# Nanobody design against a STAS/SEC14 domain-containing protein

The target is a STAS/SEC14 domain-containing protein from Alphaproteobacteria.

Target sequence: MSVELEFDEAAGFYVVRYLGEVDTDVIAQIIKGMRESEHYKTMLGAVWDFRSADLSSMTLSGMQSVWSSQSIQPSRTDLRVASVFSRVPDGLILHLWQSAAPSSVGMERRYFTDMGAARRWVAGSD

Starting nanobody, numbered sequentially rather than by an antibody scheme: QVQLVESGGGLVQVGGSLRLSCVVSGSIENYWVLGWYRQAPGKRREMVADIIGGVGILYAGSVKGRFTISRDNAKKTSYLQMNNVKPEDTGVYYCRLANGDEYWGQGTQVTVSS

Backbone model:
């Protein structure tokens, strides 16, 4: 697997392109790294591009670990986080993604199949 | 616990190349951010390059295409390869590691001469 990271300076958000097999520990590490990056205090959010990712190895416990790392983050409830898939995920994957998020994660989250729509939403253009 | 020691700074001619090294005591694989920052005279310290989550690489726009960050986990070392250097690359270069705690090296001076 590989991860490509970009910060869109004009729009004010990260773009994370995840290619190949998904490792939720890597996702959690990237989230922790973003919190400690220079862009964190001013960023509007992030777009996670999973269109080339292999989601077949994702588990409920792996996703709960990702949400636990976000719940420990104290400060940024105003962020928008988009996830982009090549097609609408089946209900089980979407359920895992949504159901693992604890109520203490206050940021807005949405799922998309179009990168342009995701970018506009994170930037506040809906 | 974690200590960072930079080396490889010095004088380099415009258009030349230089490789900075940062030796890390402890495991480099358990960091959330490992990066290089620089401070030019009279300016704020700025990010040059970061490895985020062990895999995500981000560069400042002013160095993209000219500098390359890398690591060697066996040697516990991070590298910054600086190619086609410019006078504005002059400054003190610092290695930074964040893993819940934040660590900085002492810095290594890079001076680009015309």
């Amino acid at each position: 697997m590989s991860v490509e990271l970009e910060f869109d300076e004009a729009a004010g958000f990260y773009v994370v392109r995840y290619l190949g097999e998904v490792d939720t520990d890597v996702i959690a590490q990237i989230i922790k790294g973003m919190r400690e990056s220079e862009h964190y205090k001013t960023m509007l959010g992030a777009v996670w591009d999973f269109r080339s990712a292999d989601l077949s190895s994702m588990t409920l416990s792996g996703m709960q670990s990702v949400w636990s790392s976000q719940s420990i983050q104290p400060s940024r409830t105003d962020l928008r986080v988009a996830s982009v898939f090549s097609r609408v995920p089946d209900g089980l994957i979407l359920h895992l993604w949504q159901s693992a998020a604890p109520s203490s994660v206050g940021m807005e989250r949405r799922y998309f199949t179009d990168m342009g729509a995701a970018r506009r939403w994170v930037a506040g253009s809906d | 616990q974690v200590q960072l020691v930079e080396s490889g700074g010095g004088l380099v001619q415009v258009g030349g190349s230089l490789r900075l090294s940062c030796v890390v005591s402890g495991s480099i694989e358990n960091y959330w951010v490992l990066g290089w920052y620089r401070q030019a005279p009279g300016k704020r310290r700025e990010m040059v390059a970061d490895i985020i989550g062990g895999v995500g690489i981000l560069y400042a726009g002013s160095v993209k295409g000219r500098f390359t960050i890398s690591r060697d986990n066996a040697k516990k070392t991070s590298y910054l390869q600086m190619n086609n250097v410019k006078p504005e690359d002059t400054g003190v270069y610092y290695c930074r590691l964040a893993n819940g705690d934040e660590y900085w090296g002492q810095g290594t001076q890079v001076t680009v001469s015309s």

All structures and binding effects here are computational predictions, with no experimental measurements behind them.

## Step 1: G53S

With G53S, predicted binding is much weaker than for the starting design, our current lead. The binder's G53, in CDR2, grazes Q29 and I30 on a target helix, while the serine variant cannot be placed reliably on the target. Even a small side chain may crowd this spot, or the loop may need a backbone shape that favors glycine.

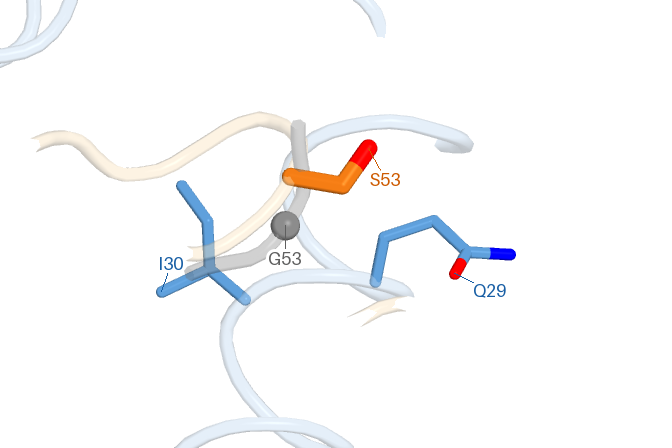
G53S overlaid on the earlier pose near target Q29 and I30, with the old side chain gray, the new one orange and target residues blue. Throughout, dashed lines are the polar contacts of just the one model drawn; the discussion ignores those that don't recur across predictions.

## Step 2: G100P

G100P, in CDR3, is predicted to be deleterious. The glycine lightly touches E36 on the same target helix, and with proline the binding mode becomes uncertain. Proline restricts the backbone and lacks an amide hydrogen, either of which could disturb the loop.

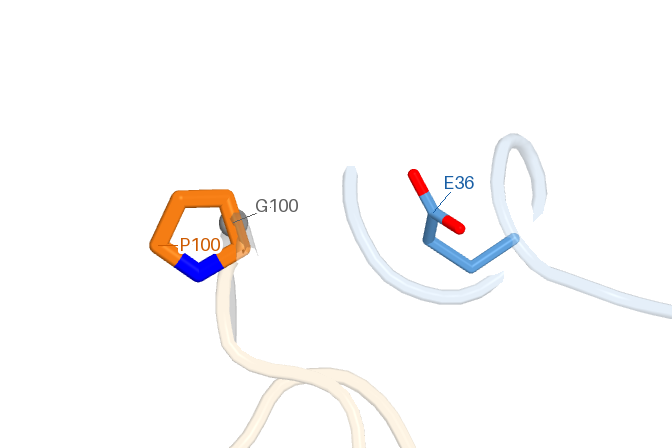
G100P beside target E36.

## Step 3: V55I

V55I is predicted to be neutral, so valine stays. Both side chains pack from CDR2 against the target's V3, on a strand, and I30, on the helix. This hydrophobic patch accepts the extra carbon without apparent benefit.

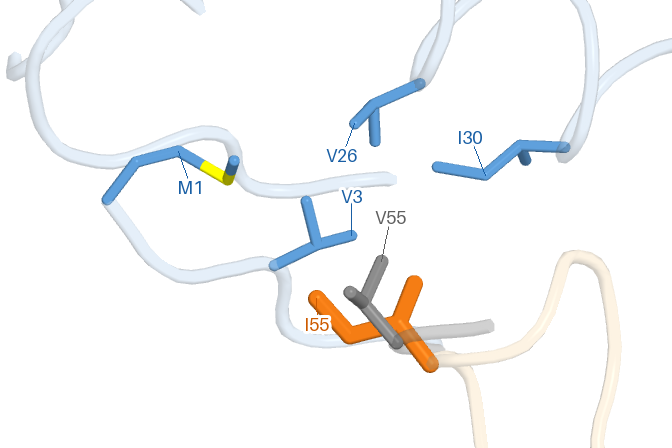
V55I with target M1, V3, V26 and I30.

## Step 4: G53L

G53L is computed to be strongly unfavorable. Leucine might seem a good partner for the target's I30, but glycine's light contact with Q29 and I30 gives way to an unreliable complex. Since polar serine fares similarly, size or backbone geometry probably matters more than polarity.

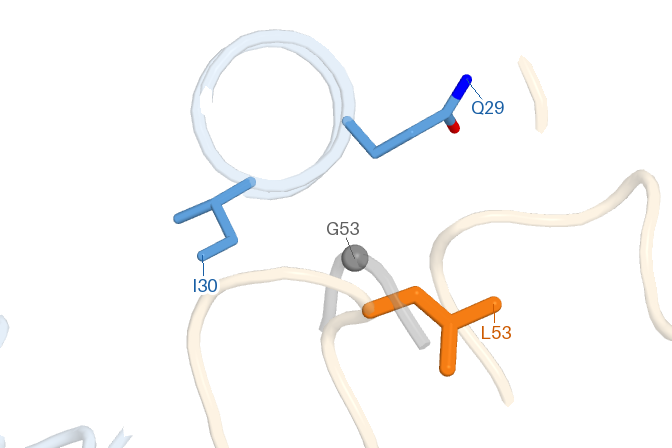
G53L overlaid on the earlier pose, near target Q29 and I30.

## Step 5: W32L/G53Y

W32L/G53Y is expected to reduce affinity sharply. In the current lead, W32 of CDR1 lies against the target's K32 and E36, and G53 sits by Q29 and I30. The variant has no dependable binding mode. Earlier steps make the tyrosine the likelier cause, though the two effects cannot be separated.

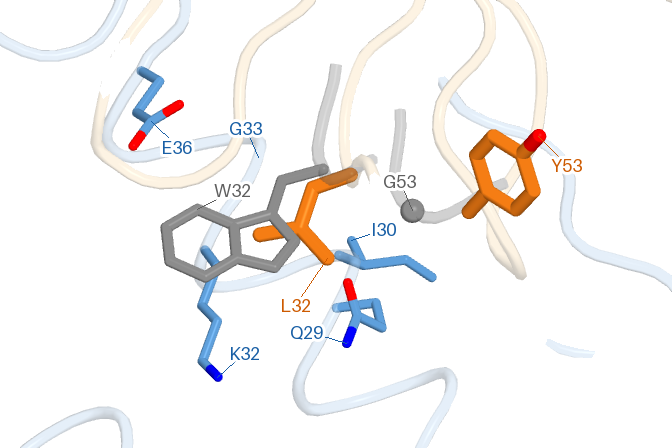
W32L/G53Y overlaid on the earlier pose, with target Q29, I30, K32, G33 and E36.

## Step 6: W32A

W32A is expected to enhance affinity, and the variant becomes the current lead. Alanine still packs against the target's K32 and E36, so these contacts do not need the large ring. In CDR3, the binder's N99 gains a hydrogen bond to target K32, while A98 loses its packing on E36. Removing bulk may let the loops settle more comfortably against the helix.

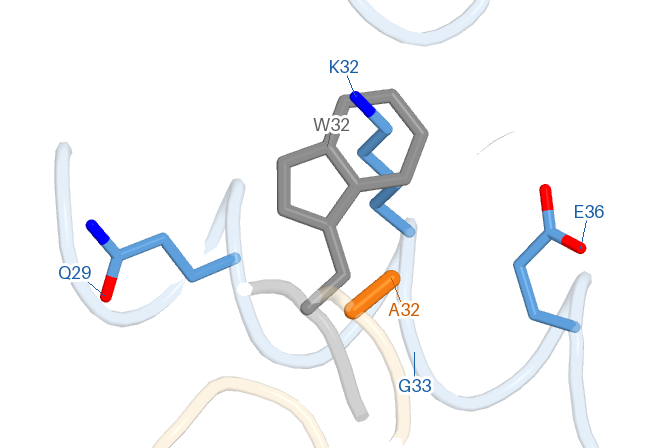
W32A with target Q29, K32, G33 and E36.

## Step 7: V55T

Predicted binding is about the same with V55T, and the change is not kept. Threonine resembles valine in shape but swaps a methyl for a hydroxyl. Packing on the target's V3 and I30 loosens to glancing contact with V3, V26 and I30, suggesting that this position is forgiving.

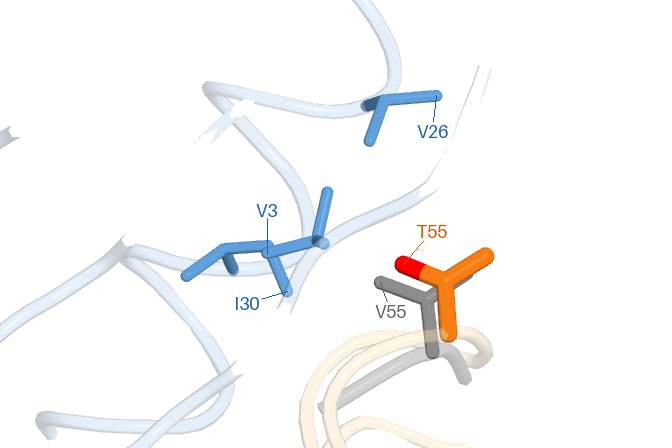
V55T with target V3, V26 and I30.

## Step 8: I57V

I57V is predicted to be neutral and is set aside. Isoleucine and valine alike only brush the target's strand residue L5, so trimming this CDR2 side chain probably removes little from the interface.

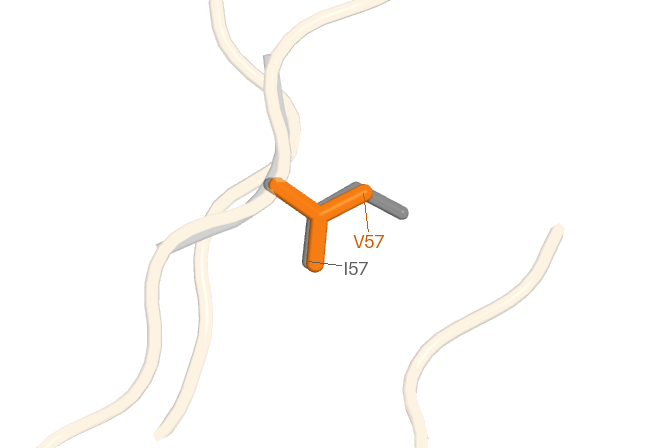
I57V, with no target residue close enough to be drawn.

## Step 9: G100L

G100L is predicted to be strongly deleterious. In the current lead, the backbone of G100 hydrogen-bonds to target E36, whereas the leucine variant finds no trustworthy placement. Together with the proline result, this suggests that CDR3 relies on glycine's compactness or conformational freedom.

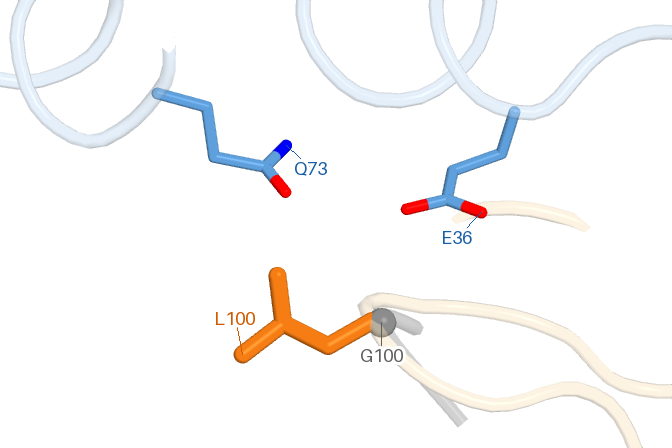
G100L overlaid on the earlier pose, near target E36 and Q73.

## Step 10: Y31I/G56A

Y31I/G56A is computed to be favorable, and both changes enter the current lead. Position 31, in CDR1, makes no lasting target contact before or after. In CDR2, G56 only skims the target's L5, while alanine packs against L5 and I30. The binder's A98 also regains its packing on E36, and N99 loses its hydrogen bond to K32.

A methyl group tucked between hydrophobic residues is a plausible source of the gain, but neither change is tried alone, and Y31I could act through loop shape.

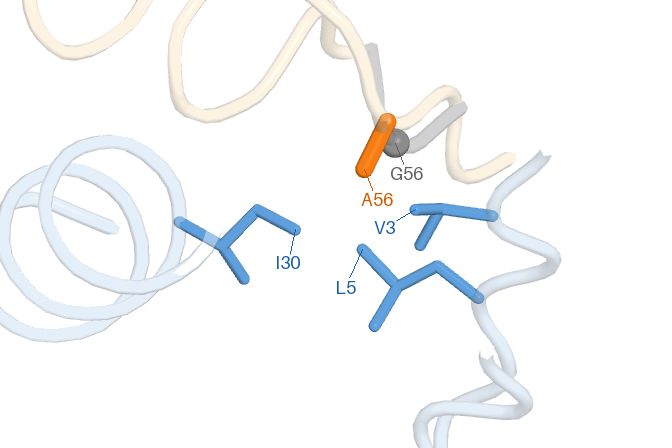
G56A with target V3, L5 and I30.

## Step 11: G100L

Applied to the updated lead, G100L again makes predicted binding much weaker. This time the contacts can be compared: the backbone hydrogen bond to target E36 disappears, leucine scarcely reaches that residue, and the binder's A98 loses its packing there too. The added side chain seems to disrupt the fit of CDR3 around the glutamate.

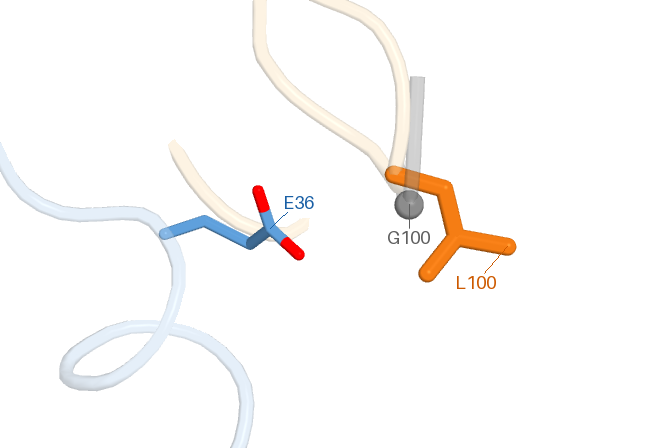
G100L beside target E36.

## Step 12: L58Y/A98Y

L58Y/A98Y is expected to reduce affinity greatly. The binder's L58, in CDR2, rests on the target's strand residues L5, E6, F7 and Y14, while A98 rests on E36. With both tyrosines, the complex is too uncertain to assign contacts. Either ring could be too bulky for its site.

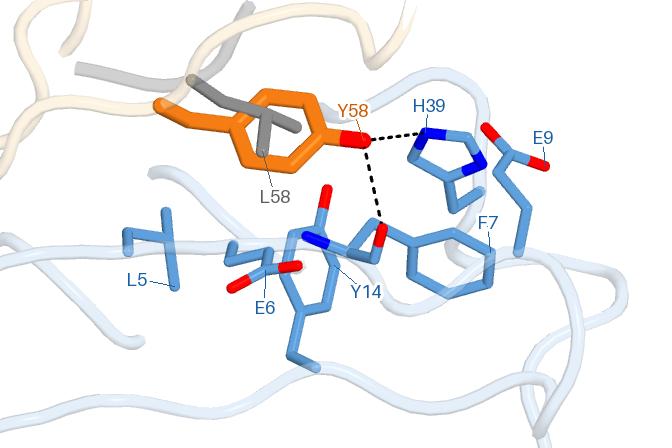
L58Y with target L5, E6, F7, E9, Y14 and H39.

## Step 13: L58F/D101Q

L58F/D101Q is computed to be highly unfavorable, with no well-defined complex. Phenylalanine puts a rigid ring where leucine fits against the target's strands, and glutamine removes a negative charge from a CDR3 position that just touches target E36. Both variants with an aromatic at 58 fare poorly, but each carries another change, so the ring's role remains unproven.

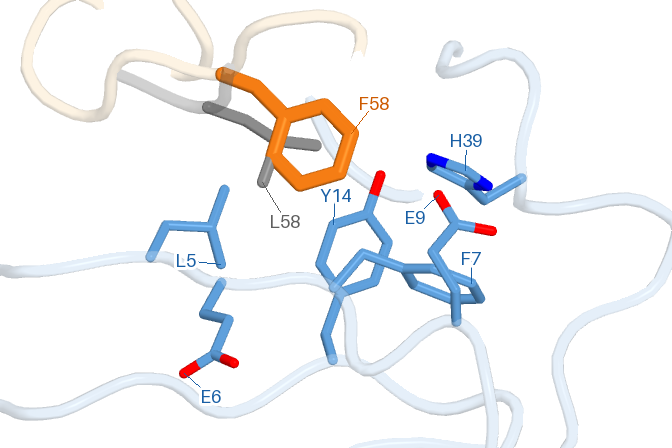
L58F with target L5, E6, F7, E9, Y14 and H39.

## Step 14: A98Y

On its own, A98Y leaves predicted binding far weaker. Alanine nestles against target E36, and the tyrosine variant has no reliable placement, perhaps because the ring lacks room beside the helix. This change could account for step 12 by itself, leaving the effect of L58Y unknown.

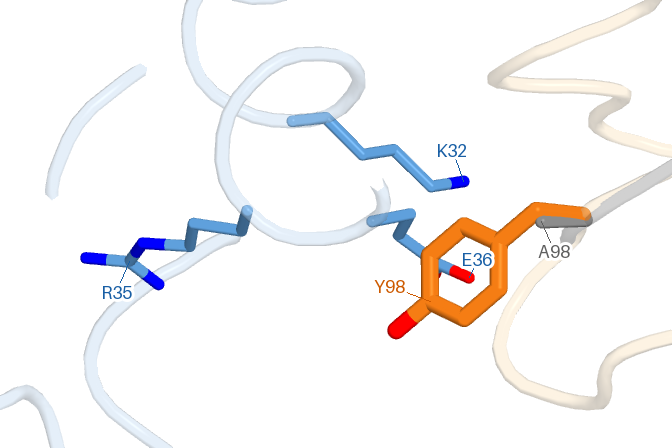
A98Y overlaid on the earlier pose, with target K32, R35 and E36.

## Step 15: V33L

V33L is predicted to be beneficial and joins the current lead. Valine at this CDR1 position packs on the target's G33 and E36, while leucine reaches E36 and the loop residue S37. In CDR2, I52 picks up packing on target I30 as A56 gives it up. The longer side chain may fit the end of the helix better, with a small adjustment across the interface.

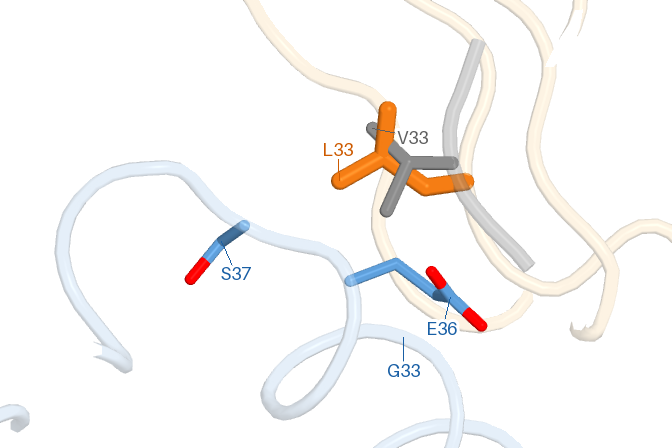
V33L with target G33, E36 and S37.

## Step 16: A32W/A98K

Predicted binding is weaker with A32W/A98K, so neither change is kept. Tryptophan retains alanine's contact with target K32 and adds Q73. Lysine keeps the packing on E36 and forms a salt bridge with it, as does the binder's R96.

However, packing is lost between binder L33 and target S37, binder I52 and target Y14, and binder L58 and target F7. The new charge pairs apparently do not make up for the poorer fit. Step 6 casts suspicion on the tryptophan, but the lysine's own effect is unresolved.

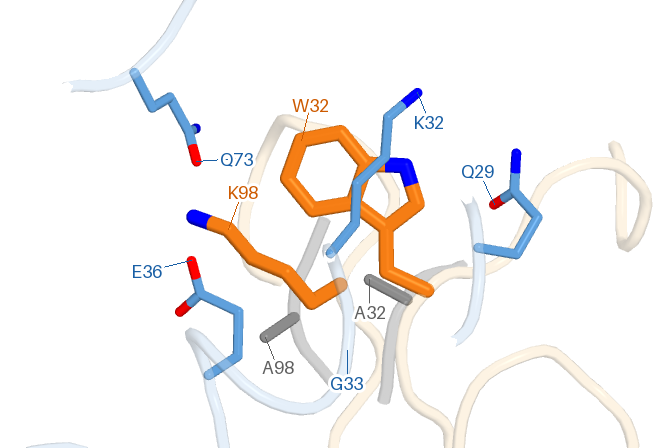
A32W/A98K with target Q29, K32, G33, E36 and Q73.

## Step 17: G53N

G53N is predicted to be strongly deleterious, and glycine stays. Where glycine grazes the target's Q29, I30 and G33, asparagine packs on Q29. Meanwhile, the binder's I52 loses target Y14, and V55 loses V3 and I30. A side chain here seems to shift CDR2 off the hydrophobic surface, which would also fit the serine, leucine and tyrosine variants.

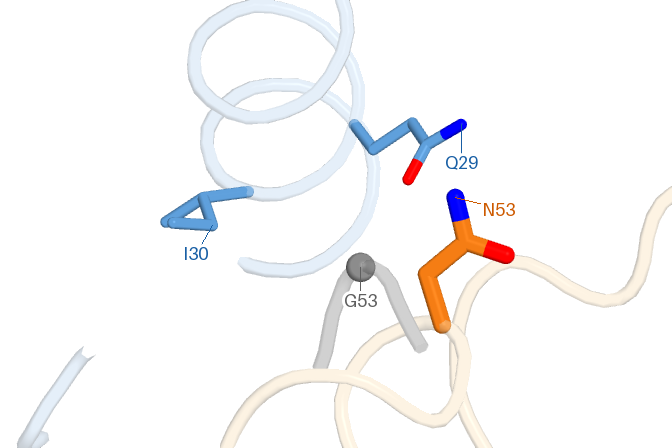
G53N near target Q29 and I30.

## The final design

The best design overall is the one from step 15, carrying Y31I/W32A/V33L/G56A. Its predicted binding is much stronger than that of the starting nanobody, and its interface is modelled with confidence.

Final sequence: QVQLVESGGGLVQVGGSLRLSCVVSGSIENIALLGWYRQAPGKRREMVADIIGGVAILYAGSVKGRFTISRDNAKKTSYLQMNNVKPEDTGVYYCRLANGDEYWGQGTQVTVSS

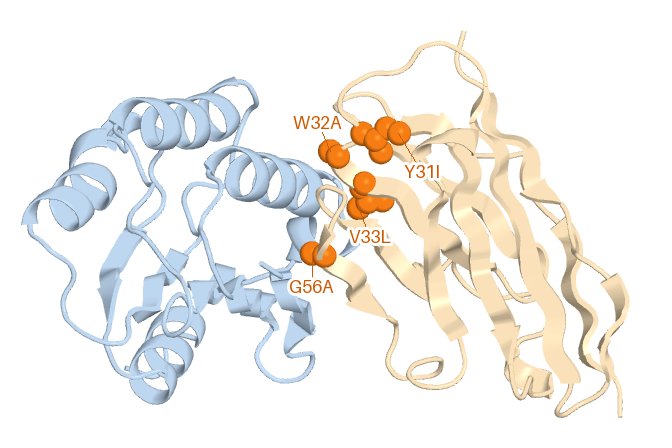
The final complex, with the target pale blue, the binder pale orange and side chains that differ from the start as orange spheres.

## What this target wants from a binder

The predictions favor aliphatic CDR2 side chains across the target's strands and neighboring helix. The binder's I52 is central, packing on L5, Y14, I30, G33 and M34. Around it, V55 covers V3 and I30, A56 meets L5, and L58 lies on E6, F7 and Y14. Position 55 also tolerates isoleucine or threonine, and 57 accepts valine.

In CDR1, the favored arrangement is a small alanine at 32 against target K32 and a longer leucine at 33 against E36 and S37. CDR3 gathers around target E36: R96 hydrogen-bonds to its backbone, A98 packs against it, and G100 forms a hydrogen bond through its own backbone.

The predictions argue against replacing G53 or G100, and against tryptophan at 32 or tyrosine at 98. Aromatics at 58 and lysine at 98 are doubtful, though they appear only alongside other changes. Overall, the models favor a close fit that keeps CDR2 seated over added bulk or salt bridges gained at its expense.